Student: What chemical problem does this site on bS16, a protein of the bacterial small ribosomal subunit, pose for an antibody?

Tutor: It is largely helical and mixes greasy side chains with lysines and glutamates. A binder has to cover the nonpolar patches without stranding the charges beside them. Every structure and outcome here is computed, and none rests on a binding measurement.

Student: These are the sequences, numbered sequentially along each chain.

Target: MVKIRLKRMGSKFRPVYKIVAADARAPRDGKIIEALGHYNPKTKELVLNKELVSKWLSLGAKPTDTVTSLLKKQK

Starting antibody Fv: VH: QVQLVQSGAEVRKPGASVTVSCKTSGYTFLDYNIVWVRQAPGQGLEWMGVILTRKDFPYFAQKFKGRVTLTRDTSTSTVFMELSSLRSDDTAIYYCARDYLGSSGGKPKLYVDFWGQGTLVTVSS VL: DIVMTQSPLSLPVTPGEAASISCRSSQSLLIFFGLILLDWYLQKPGQSPQLLIYLVSDRFTGVPHRFSGSGSGTEFTLKISRVEAEDVGVYYCMQLLKGHTFGQGTKVEIK

In silico complex, binder last:
């Protein structure tokens, strides 16, 4: 099963996340299938590749609750 | 001009495997995915799966998991579908088709636009 | 799995009449970004399927304007304003939200 989830990047004082498609069994910081965007929780900046997100959703990839919340805020 | 040309008709006995090829031309192979759909005689269309050509990553309909293998050869712009453990109800025309992903005016677009000619696979004892 | 249900399954028409085909999904096909993942295909006798309409209402290149699509949520409609002899065949809706699932098909034929 493929999930759309956050992958932590940056430092513990300046966390930045990639939004990724990854196998559900892969380690959180491990191999990904594809990068779909990034998110900075401090600035609230969200950058998405909408085409790739839409493709992975169309293939049945399941976003985590956190990613779902982020996607709902996107206009 | 976009073309998807499939290999010729096949006859198999139950329990065997079959491979259908889909050679593409007229577009950049890795920019599009390839879906596989079958149609049993007198029946509707049934989706089997898709291969993400750039990632070499297959997705399968649940019904076909474990029996279908999708592969690609970038040097020949060709996709292969292998169906194993054939049964008589696998008799069908098998289609490959191009799966488009793009955007216009910032809005994503997804559709299946060009289809191969179909390959009849007959499974009989 | 998402089930796609078409009605009618058979639609005899007189040339020049309007035709209307309904498609219902077992769940909403709306995803993020305002996309509704529903396409329409025509399979003419002896041919491979061909794309008519994508994203509910967008006509594919070269498709005549007599074809139009509409709908939202779980209910969708394909309309042919004036049926021509070349429009005979089987029409399928297809969802693209979780893989691809086709409706049963609607056979349009001249009576």
């Amino acid at each position: 099963m493929v999930k759309i989830r956050l992958k932590r990047m940056g430092s513990k004082f300046r966390p930045v996340y990639k939004i990724v498609a990854a196998d559900a069994r892969a380690p959180r910081d491990g191999k990904i299938i594809e990068a779909l965007g990034h998110y900075n929780p401090k600035t609230k900046e969200l950058v998405l590749n909408k085409e790739l997100v839409s493709k992975w959703l169309s293939l049945g990839a399941k976003p985590t609750d956190t990613v779902t919340s982020l996607l709902k805020k996107q206009k | 001009q976009v073309q998807l040309v499939q290999s010729g008709a096949e006859v198999r006995k139950p329990g065997a495997s079959v491979t259908v090829s889909c050679k593409t031309s007229g577009y950049t192979f890795l920019d599009y995915n390839i879906v596989w759909v079958r149609q049993a005689p007198g029946q509707g269309l049934e989706w089997m799966g898709v291969i993400l050509t750039r990632k070499d990553f297959p997705y399968f309909a649940q019904k076909f998991k474990g029996r279908v293998t999708l592969t690609r050869d970038t040097s020949t712009s060709t996709v292969f579908m292998e169906l194993s453990s054939l049964r008589s109800d696998d008799t069908a025309i098998y289609y490959c088709a191009r799966d488009y992903l793009g955007s216009s005016g910032g809005k994503p677009k997804l559709y299946v636009d060009f289809w191969g000619q179909g390959t009849l696979v007959t499974v009989s004892s | 799995d998402i089930v796609m249900t078409q009605s009618p399954l058979s639609l005899p028409v007189t040339p020049g009449e309007a035709a209307s085909i309904s498609c219902r999904s077992s769940q909403s096909l709306l995803i993020f970004f305002g996309l509704i993942l529903l396409d329409w295909y025509l399979q003419k006798p002896g041919q491979s399927p061909q794309l008519l309409i994508y994203l509910v209402s967008d006509r594919f290149t070269g498709v005549p304007h007599r074809f139009s699509g509409s709908g939202s949520g779980t209910e969708f409609t394909l309309k042919i304003s004036r049926v021509e002899a070349e429009d005979v065949g089987v029409y399928y809706c297809m969802q693209l939200l979780k893989g691809h699932t086709f409706g049963q098909g609607t056979k349009v034929e001249i009576k």

With this design as the reference, what do heavy P108Q and light L96S do?

Tutor: The variant is predicted to bind far worse, with no reliable pose. In the reference, heavy P108 in CDR-H3 rests on target K50 and E51, while light L96 in CDR-L3 only grazes target S58. Glutamine may loosen a loop that proline stiffens, but either change could be responsible.

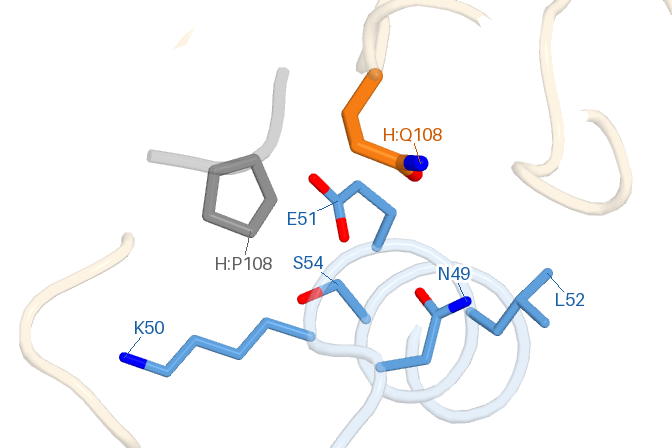
Heavy P108Q overlaid on the reference pose near target K50 and E51, with the old side chain gray, the new one orange and target residues blue. Each close-up shows one of several predicted models, with close polar atoms joined by dashes; the text follows the consensus of the predictions, so the two can differ.

Student: What about heavy L52R with heavy Y59P, both in CDR-H2?

Tutor: Predicted binding is worse, and the pose shifts. Heavy L52 covers target W56 and L59, and heavy Y59 covers target V2 and L59. Arginine only brushes target L57 and S58, and proline finds no lasting contact. A charge and a small ring probably suit this nonpolar patch poorly.

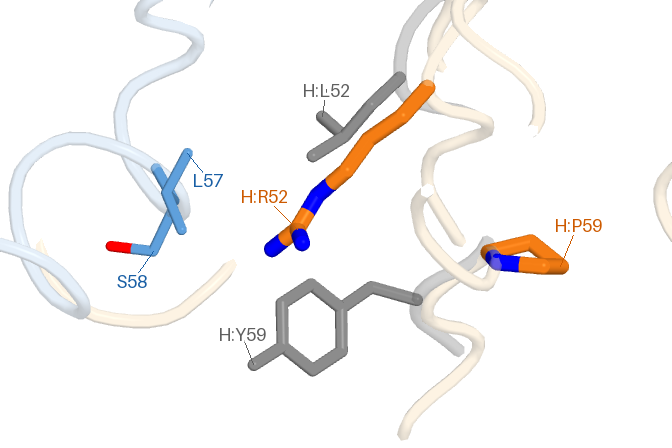
Heavy L52R and Y59P near target L57 and S58, with the old binder overlaid on the new pose.

Student: And light F33Q with light L96Q?

Tutor: This pair is predicted to bind far worse, and no dependable pose emerges. Light F33 in CDR-L1 lies against target L48, K50, V53 and Q74, whereas light L96 hardly reaches the target. Losing the ring's broad nonpolar face is the likelier cause.

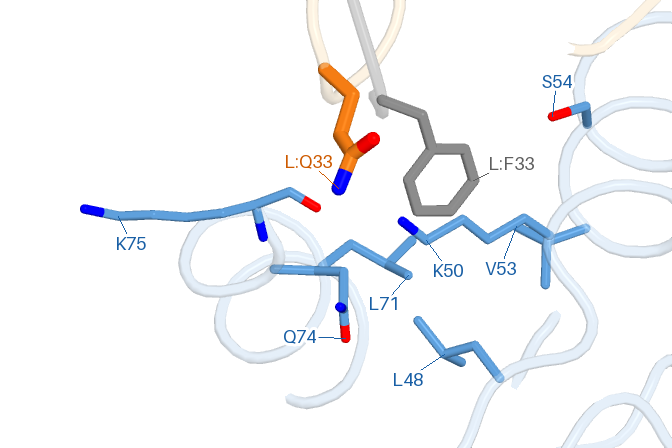
Light F33Q overlaid on the reference pose near target L48, K50, V53 and Q74.

Student: How do heavy F57L and light L96F fare?

Tutor: They are predicted to bind far worse, leaving the pose uncertain. Heavy F57 in CDR-H2 sits on target V2, I33 and W56. Leucine stays greasy but lacks the flat ring, and extra bulk at light 96 might also interfere.

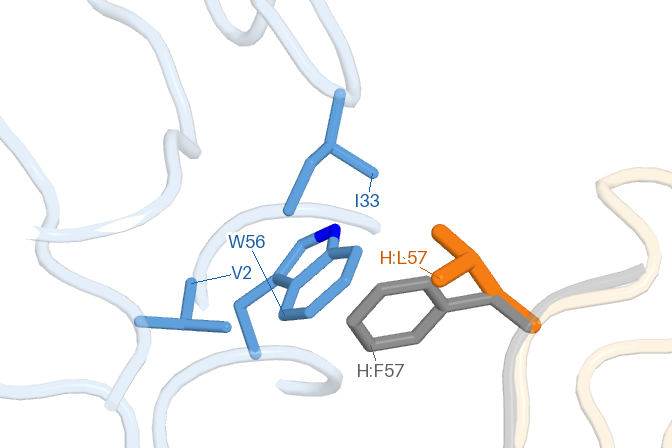
Heavy F57L overlaid on the reference pose near target V2, I33 and W56.

Student: Suppose light F32W accompanies light L96Q.

Tutor: The variant is predicted to bind about as well as the reference, which stays. Light F32 touches target L57, T68, L71 and K72. Tryptophan keeps L57 and L71 and spreads to L48, K50, V53 and Q74, but light F33 loses target L48 and V53, so the rings seem to trade territory. Heavy L52 also loses target L59. Light Q96 still grazes target S58, and its tolerance here points toward light F33Q as the earlier problem.

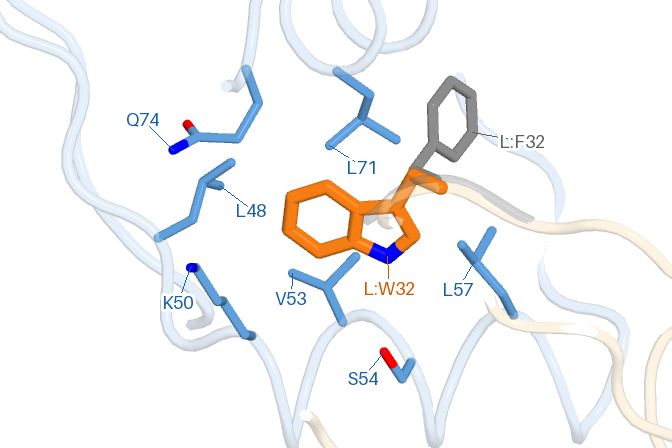
Light F32W near target L48, V53, L57 and L71.

Student: What happens with heavy F57I and light L35Q?

Tutor: Binding is predicted to be worse. Isoleucine scarcely reaches target I33 and gives up V2 and W56, again suggesting that a ring fits better. Light 35 loses its faint touch on target S54, light I31 leaves that serine too, and light K98 comes near the like-charged target K62.

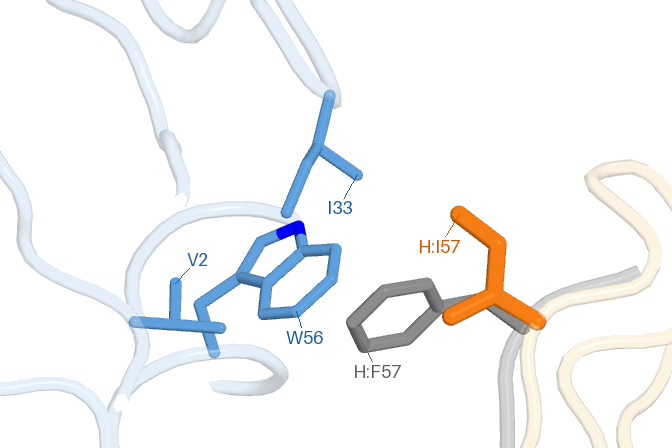
Heavy F57I near target V2, I33 and W56.

Student: And heavy F57Y with light F32Y?

Tutor: This variant is predicted to bind better and becomes the reference. Heavy Y57 holds target I33 and W56 but not V2, and light Y32 holds target L57, L71 and K72 but not T68. Heavy P108 adds target S54. Both rings survive with an added hydroxyl, though the contacts do not clearly explain the gain.

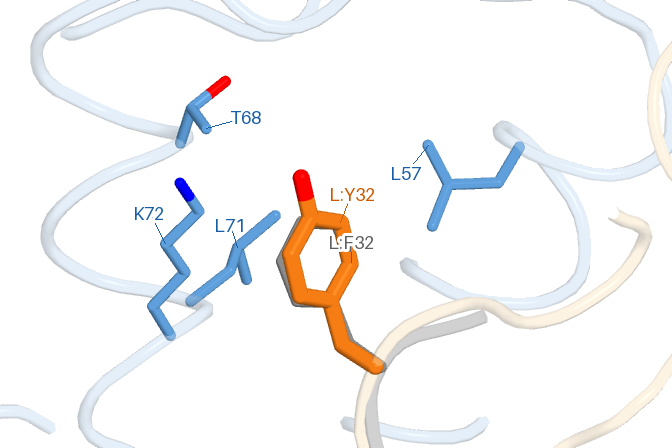
Light F32Y near target L57, T68, L71 and K72.

Student: From there, what do heavy Y57D and heavy G102A do?

Tutor: They are predicted to bind far worse, without a trustworthy pose. Aspartate puts a short, charged group where a ring covers target I33 and W56, a likely poor match. Heavy G102 merely skims target E51, but alanine could restrict the bend of CDR-H3.

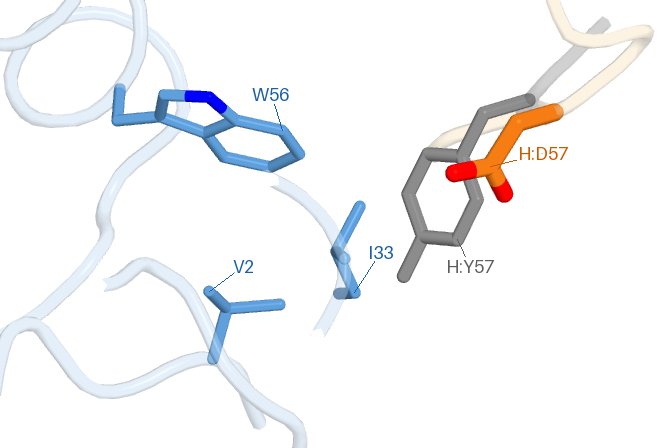
Heavy Y57D overlaid on the reference pose near target V2, I33 and W56.

Student: What of heavy L101V, P108S and L110I, together with light L30V?

Tutor: The set is predicted to bind better, and all four carry forward. Heavy V101 keeps leucine's contacts with target E51, L52 and K55. Heavy S108 gives up proline's contacts with target K50 and S54 but hydrogen-bonds to E51, which heavy S103 releases. Heavy 110 moves from target S54 and K55 to E51, and light 30 stays off the target. Elsewhere, heavy K55 gains a backbone bond to target I33 while heavy Y59 loses one to target L59. Serine's hydroxyl suits a glutamate, but no change earns the credit alone.

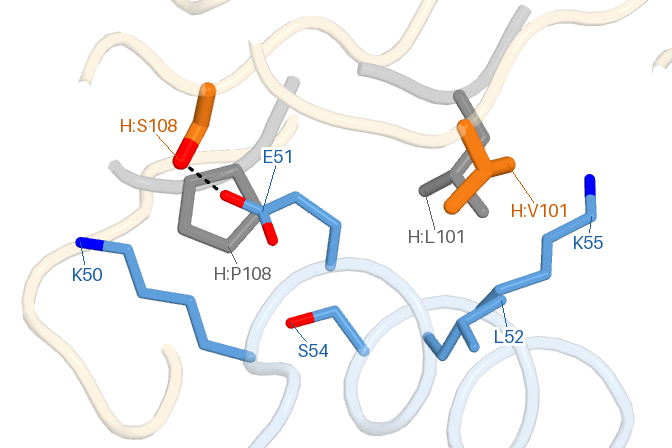
Heavy L101V and P108S near target K50, E51, L52 and K55.

Student: How about heavy L52A and light Y32S?

Tutor: Predicted binding is far worse, and the pose is unresolved. Heavy L52 covers target W56 and L59, and light Y32 covers target L57, L71 and K72. Shrinking both probably uncovers two nonpolar patches at once.

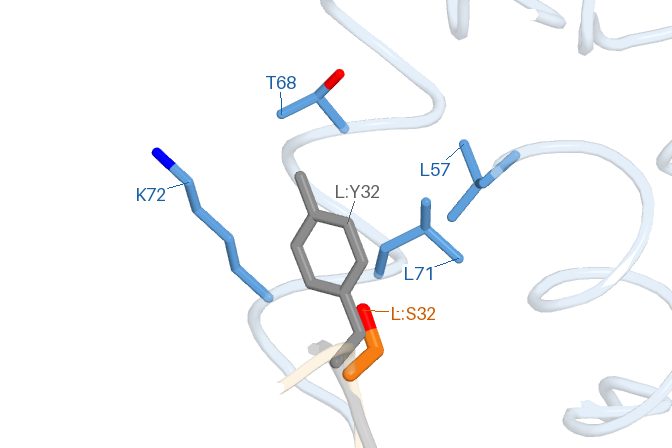
Light Y32S overlaid on the reference pose near target L57, L71 and K72.

Student: And heavy Y59K with heavy S108K?

Tutor: That variant is predicted to bind far worse, with no convincing pose. One lysine replaces a ring on target L59, the other the serine bonded to target E51. Lysine might pair with that glutamate, but target K50 and K55 are nearby and could repel it.

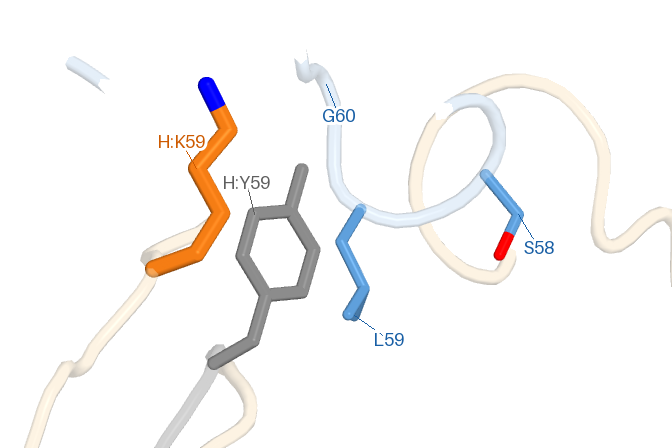
Heavy Y59K near target S58, L59 and G60.

Student: What comes of heavy N33W and light L96Y?

Tutor: Predicted binding is essentially unchanged, so neither is kept. In CDR-H1, tryptophan settles on target L52 and K55, where asparagine only grazes K55. Light Y96 brushes target K55 as well as S58. However, heavy L52 loses target L59, and heavy K55 no longer nestles against target I33 and E34, so gains and losses may cancel.

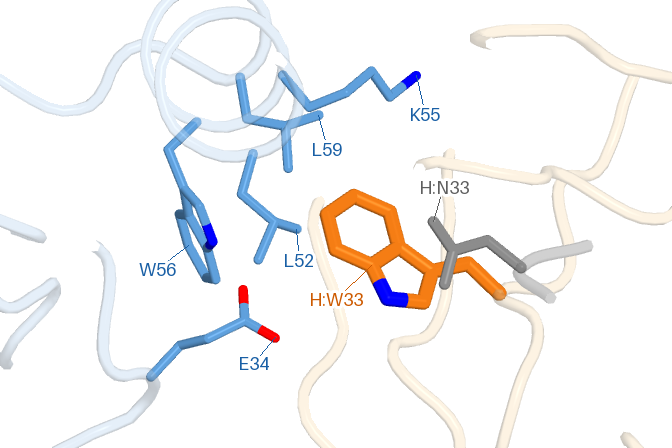
Heavy N33W near target L52, K55 and W56.

Student: And heavy N33L with heavy S108E?

Tutor: These are predicted to bind far worse, and no firm pose results. Glutamate replaces a hydrogen-bond donor to target E51 with a like charge. Since heavy 33 hardly touches the target and accepts tryptophan, repulsion is the more plausible explanation.

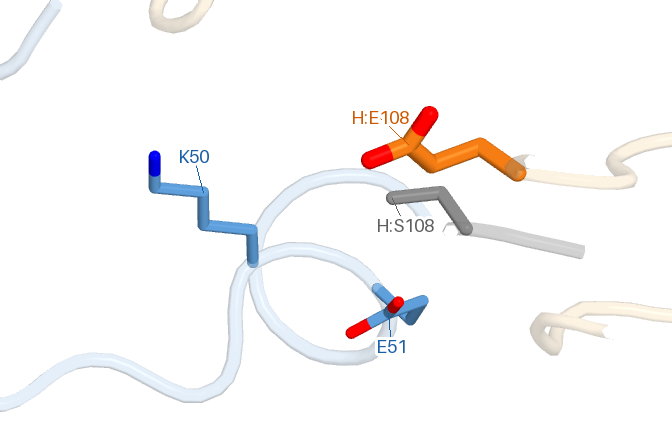
Heavy S108E near target K50 and E51.

Student: What do heavy L52M and heavy V101I do?

Tutor: They are predicted to bind worse. Methionine keeps target W56 but loses L59, and isoleucine keeps target E51 and K55 but loses L52. The salt bridge from heavy D99 to target K55 goes, as does the bond from heavy K55 to target I33. Shape seems to matter here as well as greasiness.

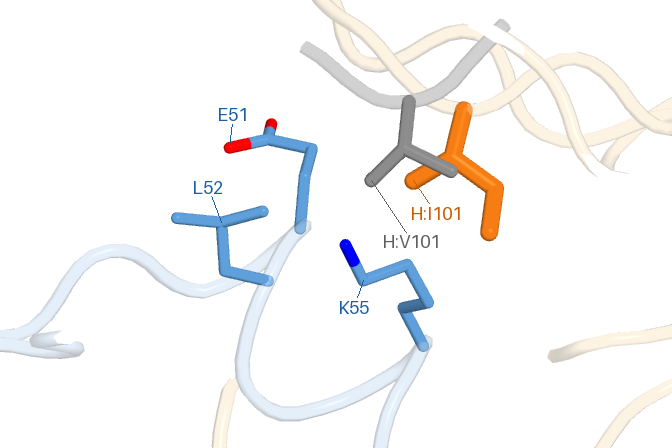
Heavy V101I near target E51, L52 and K55.

Student: How does heavy K55Q fare with heavy V112I?

Tutor: The pair is predicted to bind better and forms the new reference. Heavy K55 bonds to the backbone of target I33 and leans on I33 and E34. Glutamine still leans on I33 but hydrogen-bonds to E34, and its neutral amide may suit this lysine-rich target. Heavy 112 makes no steady contact either way, though an indirect effect is possible.

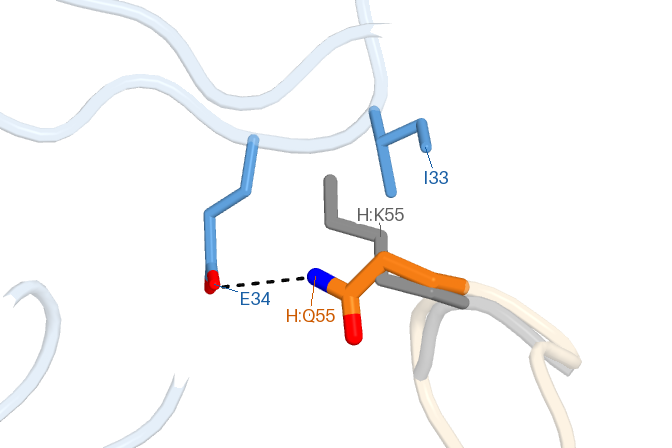
Heavy K55Q near target I33 and E34.

Student: What about heavy G102A, K109H and I110H, plus light K98Y?

Tutor: Binding is predicted to be far worse, with no credible pose. Heavy I110 rests on target E51, heavy G102 and K109 skim it, and light K98 skims target S58. Three changes in CDR-H3 may distort the loop, but their effects cannot be separated.

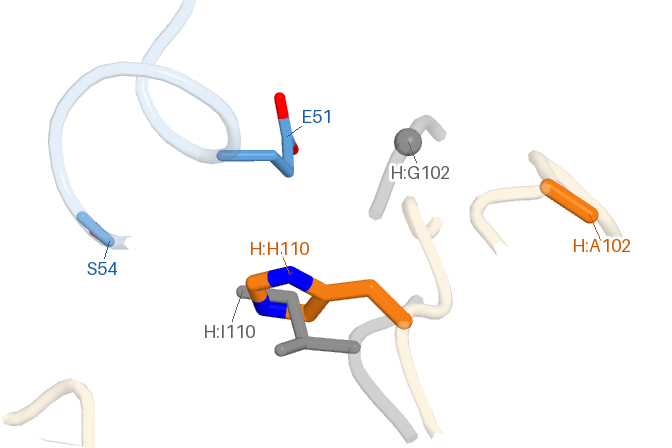
Heavy I110H and G102A overlaid on the reference pose near target E51 and S54.

Student: And heavy P58T with light I31N?

Tutor: This variant is predicted to bind better, and both changes stay. Light I31 simply lies against target S54, whereas asparagine hydrogen-bonds to it, a natural match for a hydroxyl. Light L35 gains target K50, and the backbones of light L96 and G99 gain bonds to target S58. Heavy 58 remains off the target, but replacing proline could relax CDR-H2.

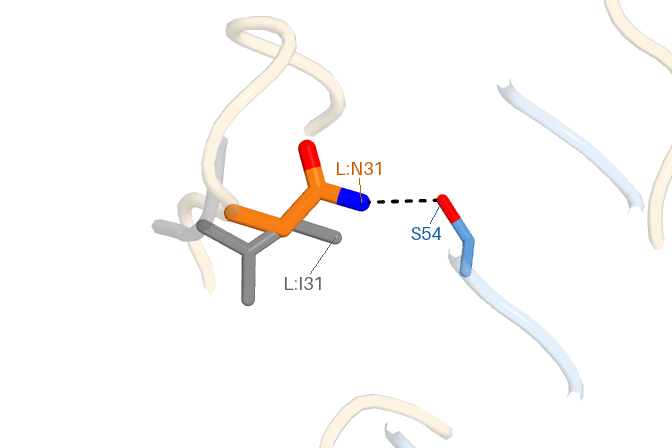
Light I31N near target S54.

Student: Which design is best overall?

Tutor: That one, which is predicted to bind far better than the start, with a confidently modelled interface. It carries heavy K55Q, F57Y, P58T, L101V, P108S, L110I and V112I, and light L30V, I31N and F32Y.

Final Fv: VH: QVQLVQSGAEVRKPGASVTVSCKTSGYTFLDYNIVWVRQAPGQGLEWMGVILTRQDYTYFAQKFKGRVTLTRDTSTSTVFMELSSLRSDDTAIYYCARDYVGSSGGKSKIYIDFWGQGTLVTVSS VL: DIVMTQSPLSLPVTPGEAASISCRSSQSLVNYFGLILLDWYLQKPGQSPQLLIYLVSDRFTGVPHRFSGSGSGTEFTLKISRVEAEDVGVYYCMQLLKGHTFGQGTKVEIK

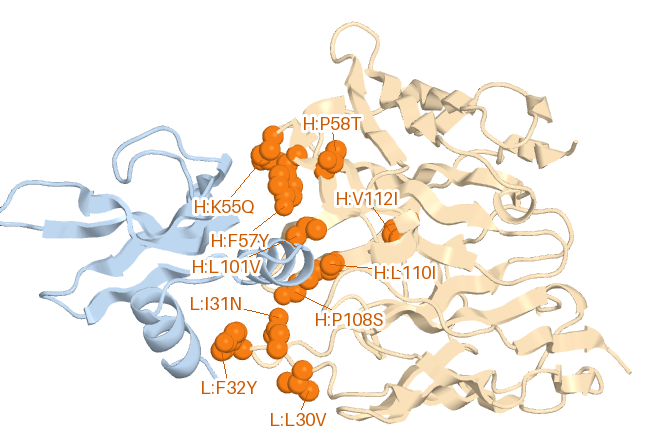
The final complex, with the target pale blue, the binder pale orange and side chains that differ from the start as orange spheres.

Student: So what does this target want from a binder?

Tutor: The predictions favor nonpolar cover for two patches. Heavy L52 and tyrosines at heavy 57 and 59 cover target V2, W56 and L59. Rings at light 32 and 33 cover target L48, V53, L57 and L71. Between them, valine at heavy 101 fits against target E51, L52 and K55.

The polar groups are best met by neutral partners: heavy Q55 for target E34, heavy S108 for target E51, light N31 for target S54, and the CDR-L3 backbone for target S58.

The predictions disfavor losing those rings, replacing heavy L52, putting a charge at heavy 108, or enlarging heavy G102, while extra bulk at heavy 33 or light 32 brings no clear gain. Because the changes come in groups, each preference at a single position remains an inference.